# Side-chain swaps in a nanobody against a TlpA family reductase

The target was a TlpA family protein disulfide reductase from Sphingobacterium sp. SGL-16.

Target sequence: MNHVRYSQILLDFWASWCGPCRKENPHVVAAYNTFKDKGFTVFGVSLDRDSQKEAWIKAIKDDGLDQWTHVSDLKFWSNEAALKYGVTGIPQNYLIDPSGKIIAKNLRGEQLHKTLEALLK

Starting nanobody, numbered sequentially along the chain like the target: QVQLQESGGGLVQPGGSLRLSCAASGRIFNVIEYSWFRQAPGKEREFVATAELSDGRTFYADSVQGRFTVSRDNAKNTVYLQMNSLKPEDTAVYYCAILLLTSDEELKFYWGQGTQVTVSS

Computed backbone of the complex, before any changes:
Amino acid sequence: MNHVRYSQILLDFWASWCGPCRKENPHVVAAYNTFKDKGFTVFGVSLDRDSQKEAWIKAIKDDGLDQWTHVSDLKFWSNEAALKYGVTGIPQNYLIDPSGKIIAKNLRGEQLHKTLEALLK
Amino acid sequence: QVQLQESGGGLVQPGGSLRLSCAASGRIFNVIEYSWFRQAPGKEREFVATAELSDGRTFYADSVQGRFTVSRDNAKNTVYLQMNSLKPEDTAVYYCAILLLTSDEELKFYWGQGTQVTVSS
């Protein structure tokens, strides 16, 4: 496994109005900073509604999330990606490997770091 | 587990009114908000209205603003949608939803079974 670099993507479902998500965001930032040079990145999907677009943009900056890609269709719980992935609660995430396979989900706090450490060592 | 039961749907002429009810039962605790969504045949499910419990704030989709009123009876775990000045475009299955804060610090969203509203001349 020496010299193999994974392109691991954390697909992260959240919203600016989601208190538990905001509490988790520092852990995601810490994981990103630790593992970004080992092929790890984050892809954020927000369940903000159209009236909350500015709050969404502000939350990205306030929580230090502006280092990776963020998307939202601004449709709240009717968000198309959330529906496709069967997301019925947030925060929710999926760790996706280079083949597109979901290899872990719902990684929060120190479990996120430990999982990435095991996969990207 | 949470169960939601909508009632009050039916057939009504344009310009008419209906009042939908939704009773929540099961493991109901830490309710954050009740919401209404709707889905017309062949269309995406779309947001209609929200009633937040903590501060009593309400939100409405632009298409229903001024015509629909969301309200709740917290003692009965019930949310209502008063629909006035109904239009053929309001024809859809209406779903209620509840947002809970779980003991695992997750915002969990539950859908009802839906009730049909048909506005036809």

All structures and binding effects described here were predicted by computation, and none was measured.

## Leu99→Tyr

Leu99, in the nanobody's CDR3, rested against Trp77 in a target loop. With tyrosine in its place, predicted affinity fell. The complex could not be modelled reliably, perhaps because the larger ring lacked room beside the tryptophan. The starting design remained the baseline, the best design so far.

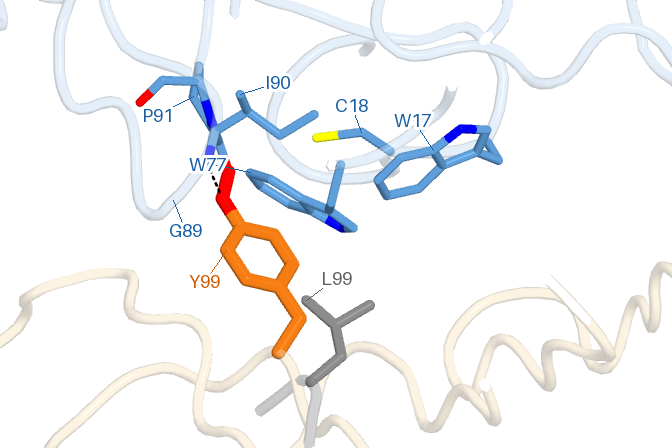
Leu99→Tyr, with the old side chain gray, the new one orange and target residues, including Trp17, Trp77 and Ile90, blue. The close-ups each come from a single predicted structure, whose polar contacts are dashed; the description keeps to bonds found in a majority of the models.

## Leu99→Ala

The same leucine beside the target's Trp77 was cut back to alanine. Predicted binding was greatly improved, and this design became the baseline.

Ala99 still touched Trp77, which now also accepted packing from the nanobody's Trp111 and hydrogen-bonded with its Glu33. A backbone hydrogen bond between nanobody Arg45 and target Ser78 was lost. The small methyl group probably let the tryptophan settle among these other partners.

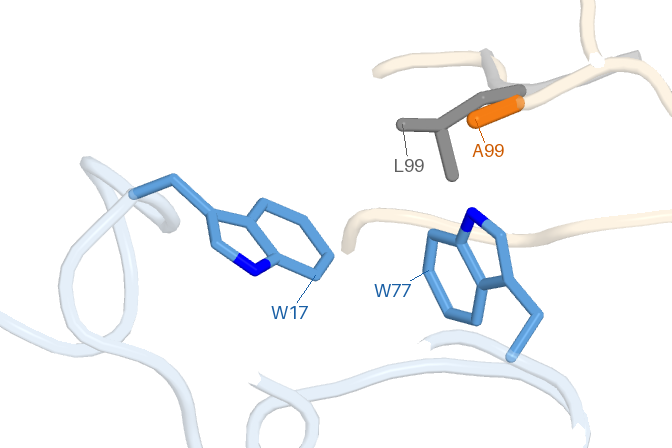
Leu99→Ala beside target residues Trp17 and Trp77.

## Glu105→Phe

Glu105 in CDR3 lay against the target's helical Pro20, formed a salt bridge with Lys23 and shared a backbone hydrogen bond with Arg108. Replacing it with phenylalanine sharply reduced predicted binding, and the swap was dropped. No dependable binding arrangement emerged. A bulky, uncharged ring was plausibly a poor match for a site flanked by basic residues.

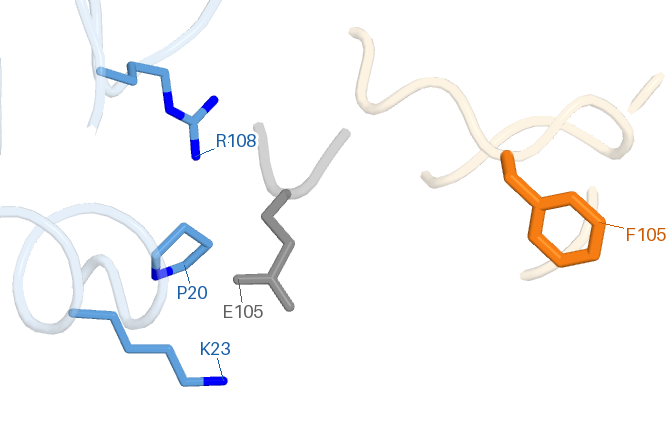
Glu105→Phe, overlaid on the baseline's pose near target residues Pro20, Lys23 and Arg108.

## Phe59→Leu

In CDR2, Phe59 leaned on Arg49 of a target loop. Predicted affinity fell when it became leucine, so phenylalanine stayed. Leu59 still met Arg49, and the contacts alone did not explain the loss. An aromatic face may suit arginine's flat, charged end better than an aliphatic chain does.

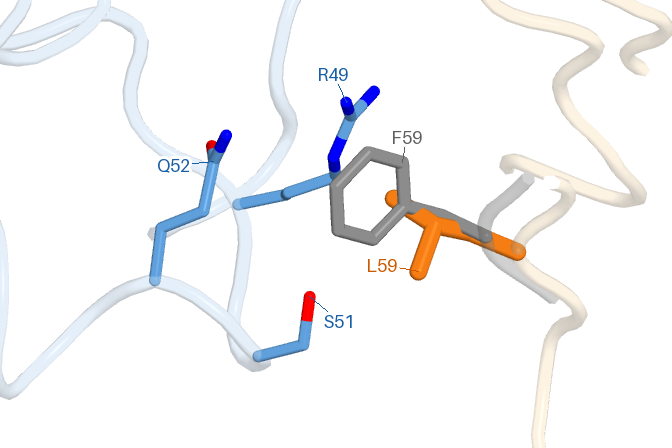
Phe59→Leu with target residues Arg49, Ser51 and Gln52.

## Phe109→Ala

Phe109 in CDR3 touched the target's Trp77 and Thr88, and its backbone hydrogen-bonded to that of Thr88. Alanine left predicted binding essentially unchanged and was not adopted.

Ala109 kept the Trp77 contact and the backbone bond. The nanobody's Glu52 gained a salt bridge with target Arg49, while its Glu105 lost hold of Pro20 and Lys23, among other shifts. The ring appeared dispensable, although gains and losses may have cancelled.

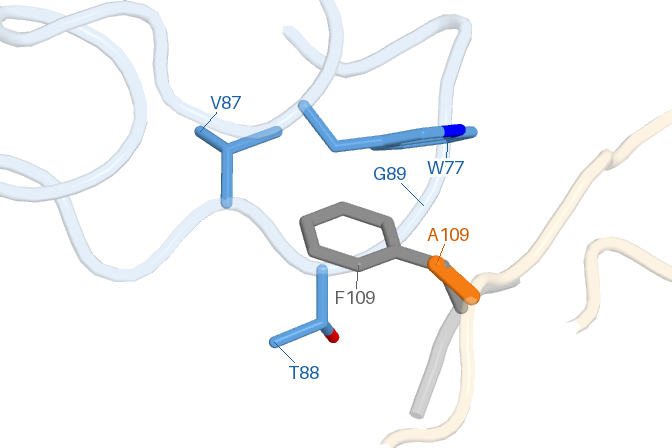
Phe109→Ala near target residues Trp77, Thr88 and Gly89.

## Ser35→Lys

Ser35, assigned here to CDR1, only grazed the target's Phe76. Swapping it for lysine caused a large fall in predicted affinity, and serine was retained. The model found no convincing placement for the nanobody. A long, charged side chain probably could not fit beside the aromatic Phe76 and Trp77, so a light contact need not imply spare room.

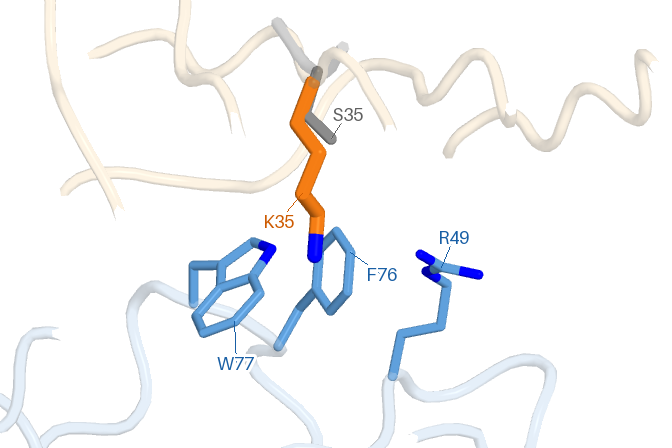
Ser35→Lys, overlaid on the baseline's pose near target residues Arg49, Phe76 and Trp77.

## Phe109→Arg

Arginine took the place of Phe109, which lay against the target's Trp77 and Thr88. Predicted binding was reduced, and the baseline stood.

Arg109 preserved those contacts and the backbone bond to Thr88, but the nanobody's Ala99 no longer pressed on Trp77. A flexible, charged chain may have disturbed the nonpolar packing around the tryptophan.

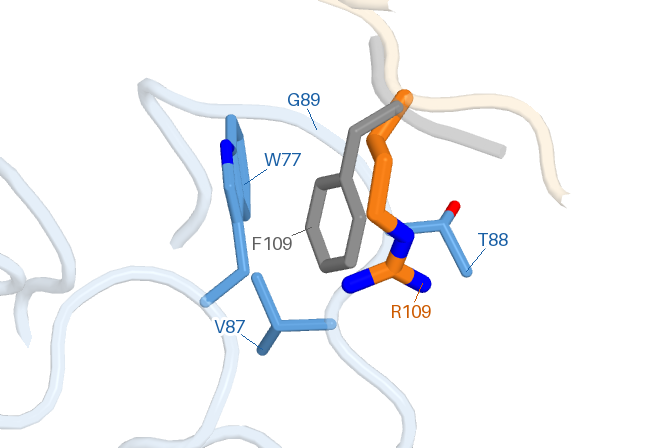
Phe109→Arg near target residues Trp77, Thr88 and Gly89.

## Phe109→Gln

The same phenylalanine, in contact with target Trp77 and Thr88, was exchanged for glutamine. Predicted affinity fell, and the swap was set aside.

Gln109 retained the Trp77 contact and the backbone bond but lost its packing against Thr88. The nanobody's Phe37, Ala99 and Lys108 also loosened from target Ser78, Trp77 and Thr88, respectively. Since a neutral amide also fared poorly, length combined with polarity seemed a likelier problem than charge alone.

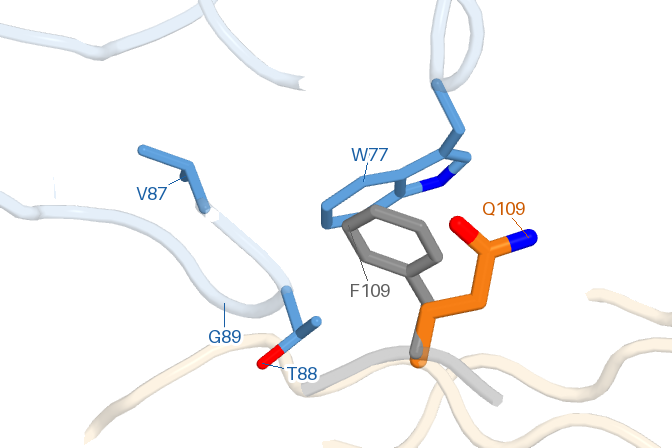
Phe109→Gln near target residues Trp77, Thr88 and Gly89.

## Phe109→Pro

Proline replaced Phe109, whose ring met target Trp77 and Thr88 and whose backbone bonded to Thr88. Predicted affinity rose, making this the new baseline, with Ala99 carried along.

Pro109 lay against Trp77 but gave up the backbone bond, consistent with proline's lack of an amide hydrogen. Nanobody Glu52 gained a salt bridge with target Arg49, and nanobody Phe37 left Ser78. That bridge had also appeared with alanine, without a net benefit. More plausibly, proline stiffened CDR3 in a suitable shape while offering the tryptophan a compact nonpolar surface.

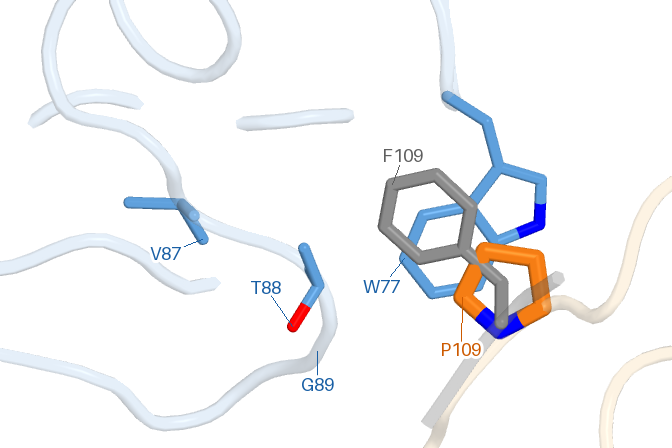
Phe109→Pro near target residues Trp77, Thr88 and Gly89.

## Glu105→Gly

In this baseline, the nanobody's Glu105 touched target Pro20 and kept its backbone hydrogen bond with Arg108, without the earlier salt bridge. Glycine reduced predicted binding and was not kept.

Gly105 merely brushed the target's Pro20, Ile90, Pro91 and Arg108, and nanobody Leu101 also slipped off Pro20. Removing the side chain probably cost packing and made the loop more mobile.

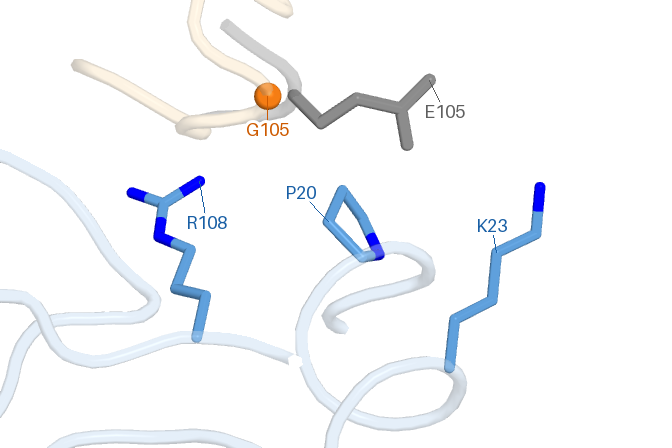
Glu105→Gly with target residues Pro20, Lys23 and Arg108.

## Phe59→Tyr

The nanobody's Phe59 now made only glancing contact with target Arg49, Ser51 and Gln52. With tyrosine, predicted binding was about the same, and the baseline was left alone. Tyr59 sat more firmly against Arg49. The result fitted a preference for an aromatic ring, with no evident benefit from the hydroxyl.

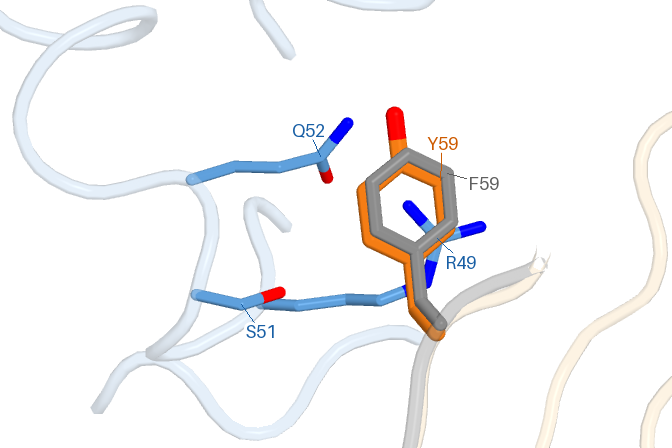
Phe59→Tyr with target residues Arg49, Ser51 and Gln52.

## Pro109→Thr

Pro109, resting on the target's Trp77, was changed to threonine. Predicted affinity fell, so proline stayed.

Thr109 touched Trp77, restored the backbone bond with Thr88 and added a side-chain hydrogen bond to that residue's backbone. Nanobody Lys108 also bonded to Thr88, while Phe37 lost contact with Trp77. The added hydrogen bonds apparently did not repay the loss of proline's rigidity and the surrounding packing.

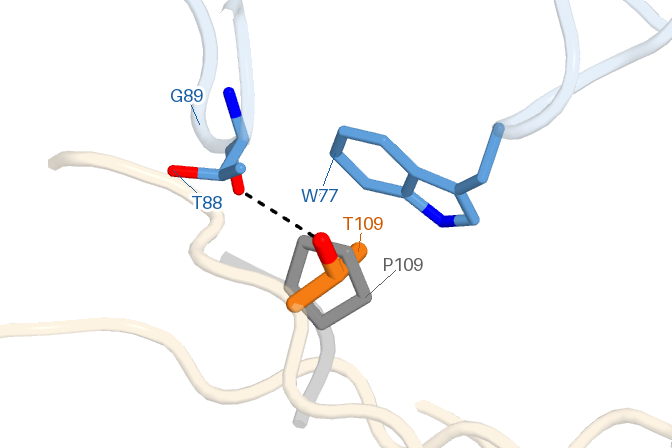
Pro109→Thr near target residues Trp77, Thr88 and Gly89.

## Pro109→Leu

Leucine offered a different nonpolar surface where Pro109 met target Trp77. Predicted binding was reduced, and this design was also discarded.

Leu109 touched Trp77 and recovered the backbone bond to Thr88. The nanobody's Arg45 and Lys108 gained hydrogen bonds, but its Trp111 left Trp77 and its Glu44 lost a salt bridge with target Lys75. Proline's advantage therefore seemed to lie in shape or stiffness more than in hydrophobicity.

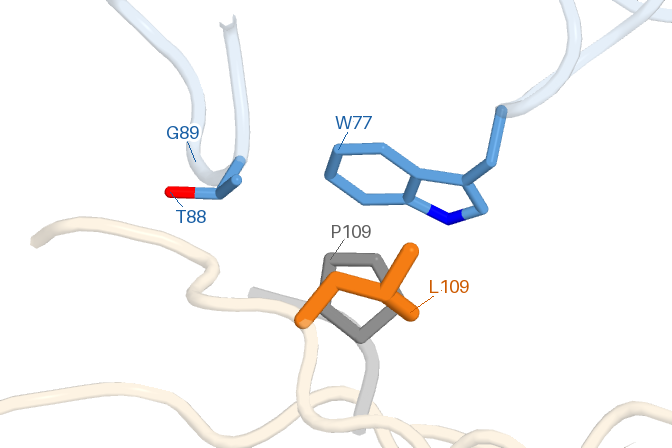
Pro109→Leu near target residues Trp77, Thr88 and Gly89.

## Leu107→Ile

Leu107 in CDR3 nestled against the target's Trp17, Cys18 and Pro20, with a backbone hydrogen bond to the backbone of Ile90. Its isomer isoleucine improved predicted binding and joined Ala99 and Pro109 in the baseline.

Ile107 kept these contacts and also reached Trp77, while nanobody Arg45 regained its backbone bond with target Ser78. Branching nearer the backbone probably filled this nonpolar site better, linking both target tryptophans through one side chain.

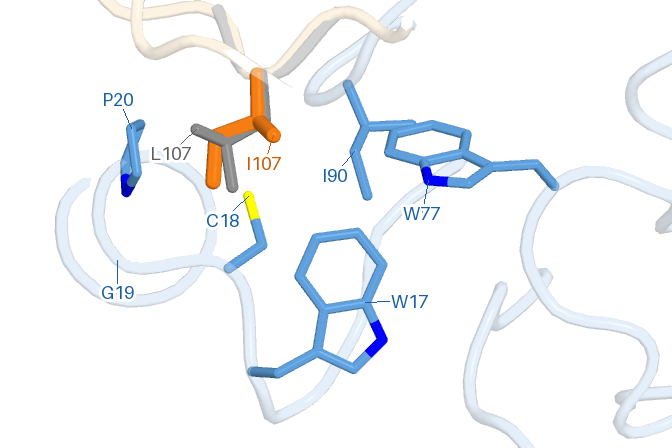
Leu107→Ile among target residues Trp17, Cys18, Pro20, Trp77 and Ile90.

## Ile107→Thr

Threonine was substituted for the nanobody's Ile107, which touched target Trp17, Cys18, Pro20 and Trp77. Predicted affinity fell steeply, and isoleucine was retained. The design yielded no trustworthy model of the complex. Threonine branches similarly but is smaller and polar, so it probably underfilled the site and placed a hydroxyl in greasy surroundings.

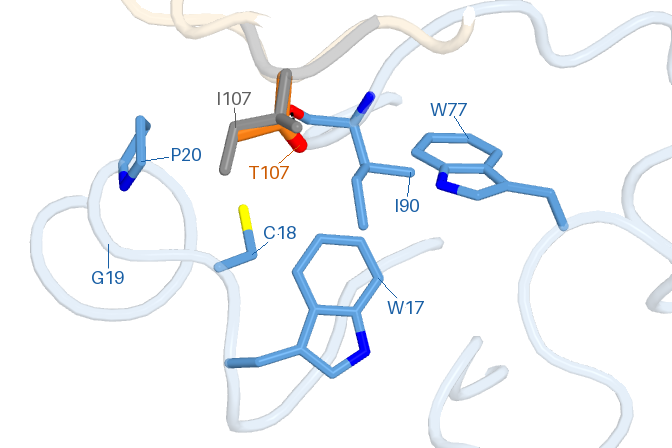
Ile107→Thr among target residues Trp17, Cys18, Pro20, Trp77 and Ile90.

## Ala99→Tyr

The nanobody's Ala99, by now only lightly touching target Trp77, was enlarged to tyrosine. Predicted binding was greatly reduced, and alanine stayed.

Tyr99 contacted target Phe76 and Trp77, but nanobody Glu33 lost its packing on the former and its hydrogen bond to the latter, pairing with Arg49 instead. Nanobody Phe59 also left target Gln52. Bulk at position 99 seemed to displace better contacts than it supplied, in line with the earlier swaps there.

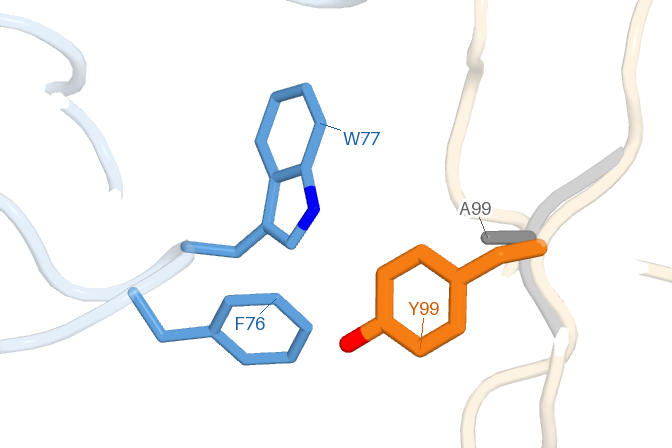
Ala99→Tyr beside target residues Phe76 and Trp77.

## Ile107→Phe

The nanobody's Ile107, seated against target Trp17, Cys18, Pro20 and Trp77, was exchanged for phenylalanine. A large fall in predicted affinity followed, and the baseline held. No binding geometry could be assigned with confidence. The rigid ring was probably too large or too flat for a site that accommodated branched aliphatic chains.

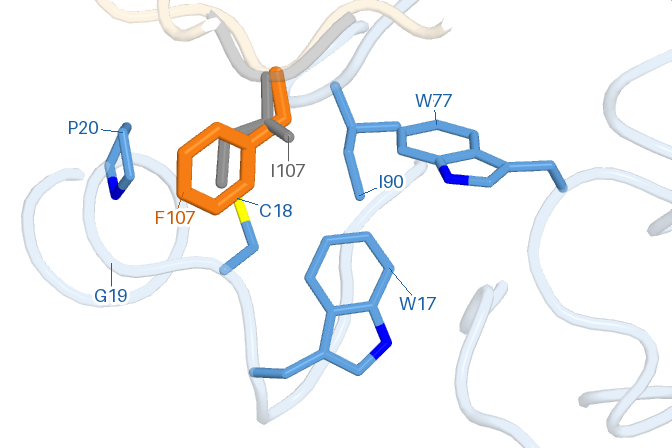
Ile107→Phe among target residues Trp17, Cys18, Pro20, Trp77 and Ile90.

## The resulting design

The best design combined Leu99→Ala, Phe109→Pro and Leu107→Ile, all in CDR3. Its interface was modelled with confidence, and its predicted binding was greatly improved over the start.

Final nanobody sequence: QVQLQESGGGLVQPGGSLRLSCAASGRIFNVIEYSWFRQAPGKEREFVATAELSDGRTFYADSVQGRFTVSRDNAKNTVYLQMNSLKPEDTAVYYCAIALLTSDEEIKPYWGQGTQVTVSS

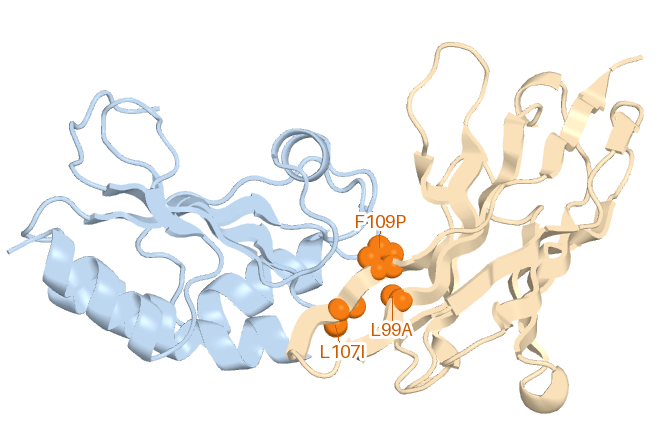
The final complex, with the target pale blue, the nanobody pale orange and the side chains that differ from the start shown as orange spheres.

## What the predictions favored for this target

The predictions favored close packing around the target's Phe76 and Trp77. The nanobody's Glu33 and framework residues Phe37, Phe47 and Trp111 enclosed this pair, and a small residue at position 99 apparently left them room. Proline was preferred at nanobody position 109, even at the cost of a backbone hydrogen bond.

The neighboring site, formed by target Trp17, Cys18 and Pro20, called for a medium-sized, branched aliphatic residue at nanobody position 107, with its backbone bonded to target Ile90. Isoleucine suited it best among those tried.

Toward the edges, the models preferred glutamate at nanobody position 105, near target Lys23 and Arg108, and an aromatic ring at position 59 against target Arg49. That arginine also engaged the nanobody's Thr50 and Glu52, which were never varied.

The choices to avoid, by these predictions, were tyrosine at nanobody position 99, lysine at 35, threonine or phenylalanine at 107, phenylalanine or glycine at 105, leucine at 59 and long polar chains at 109. Overall, they rewarded a precise fit around Trp77 more than added bulk or extra hydrogen bonds.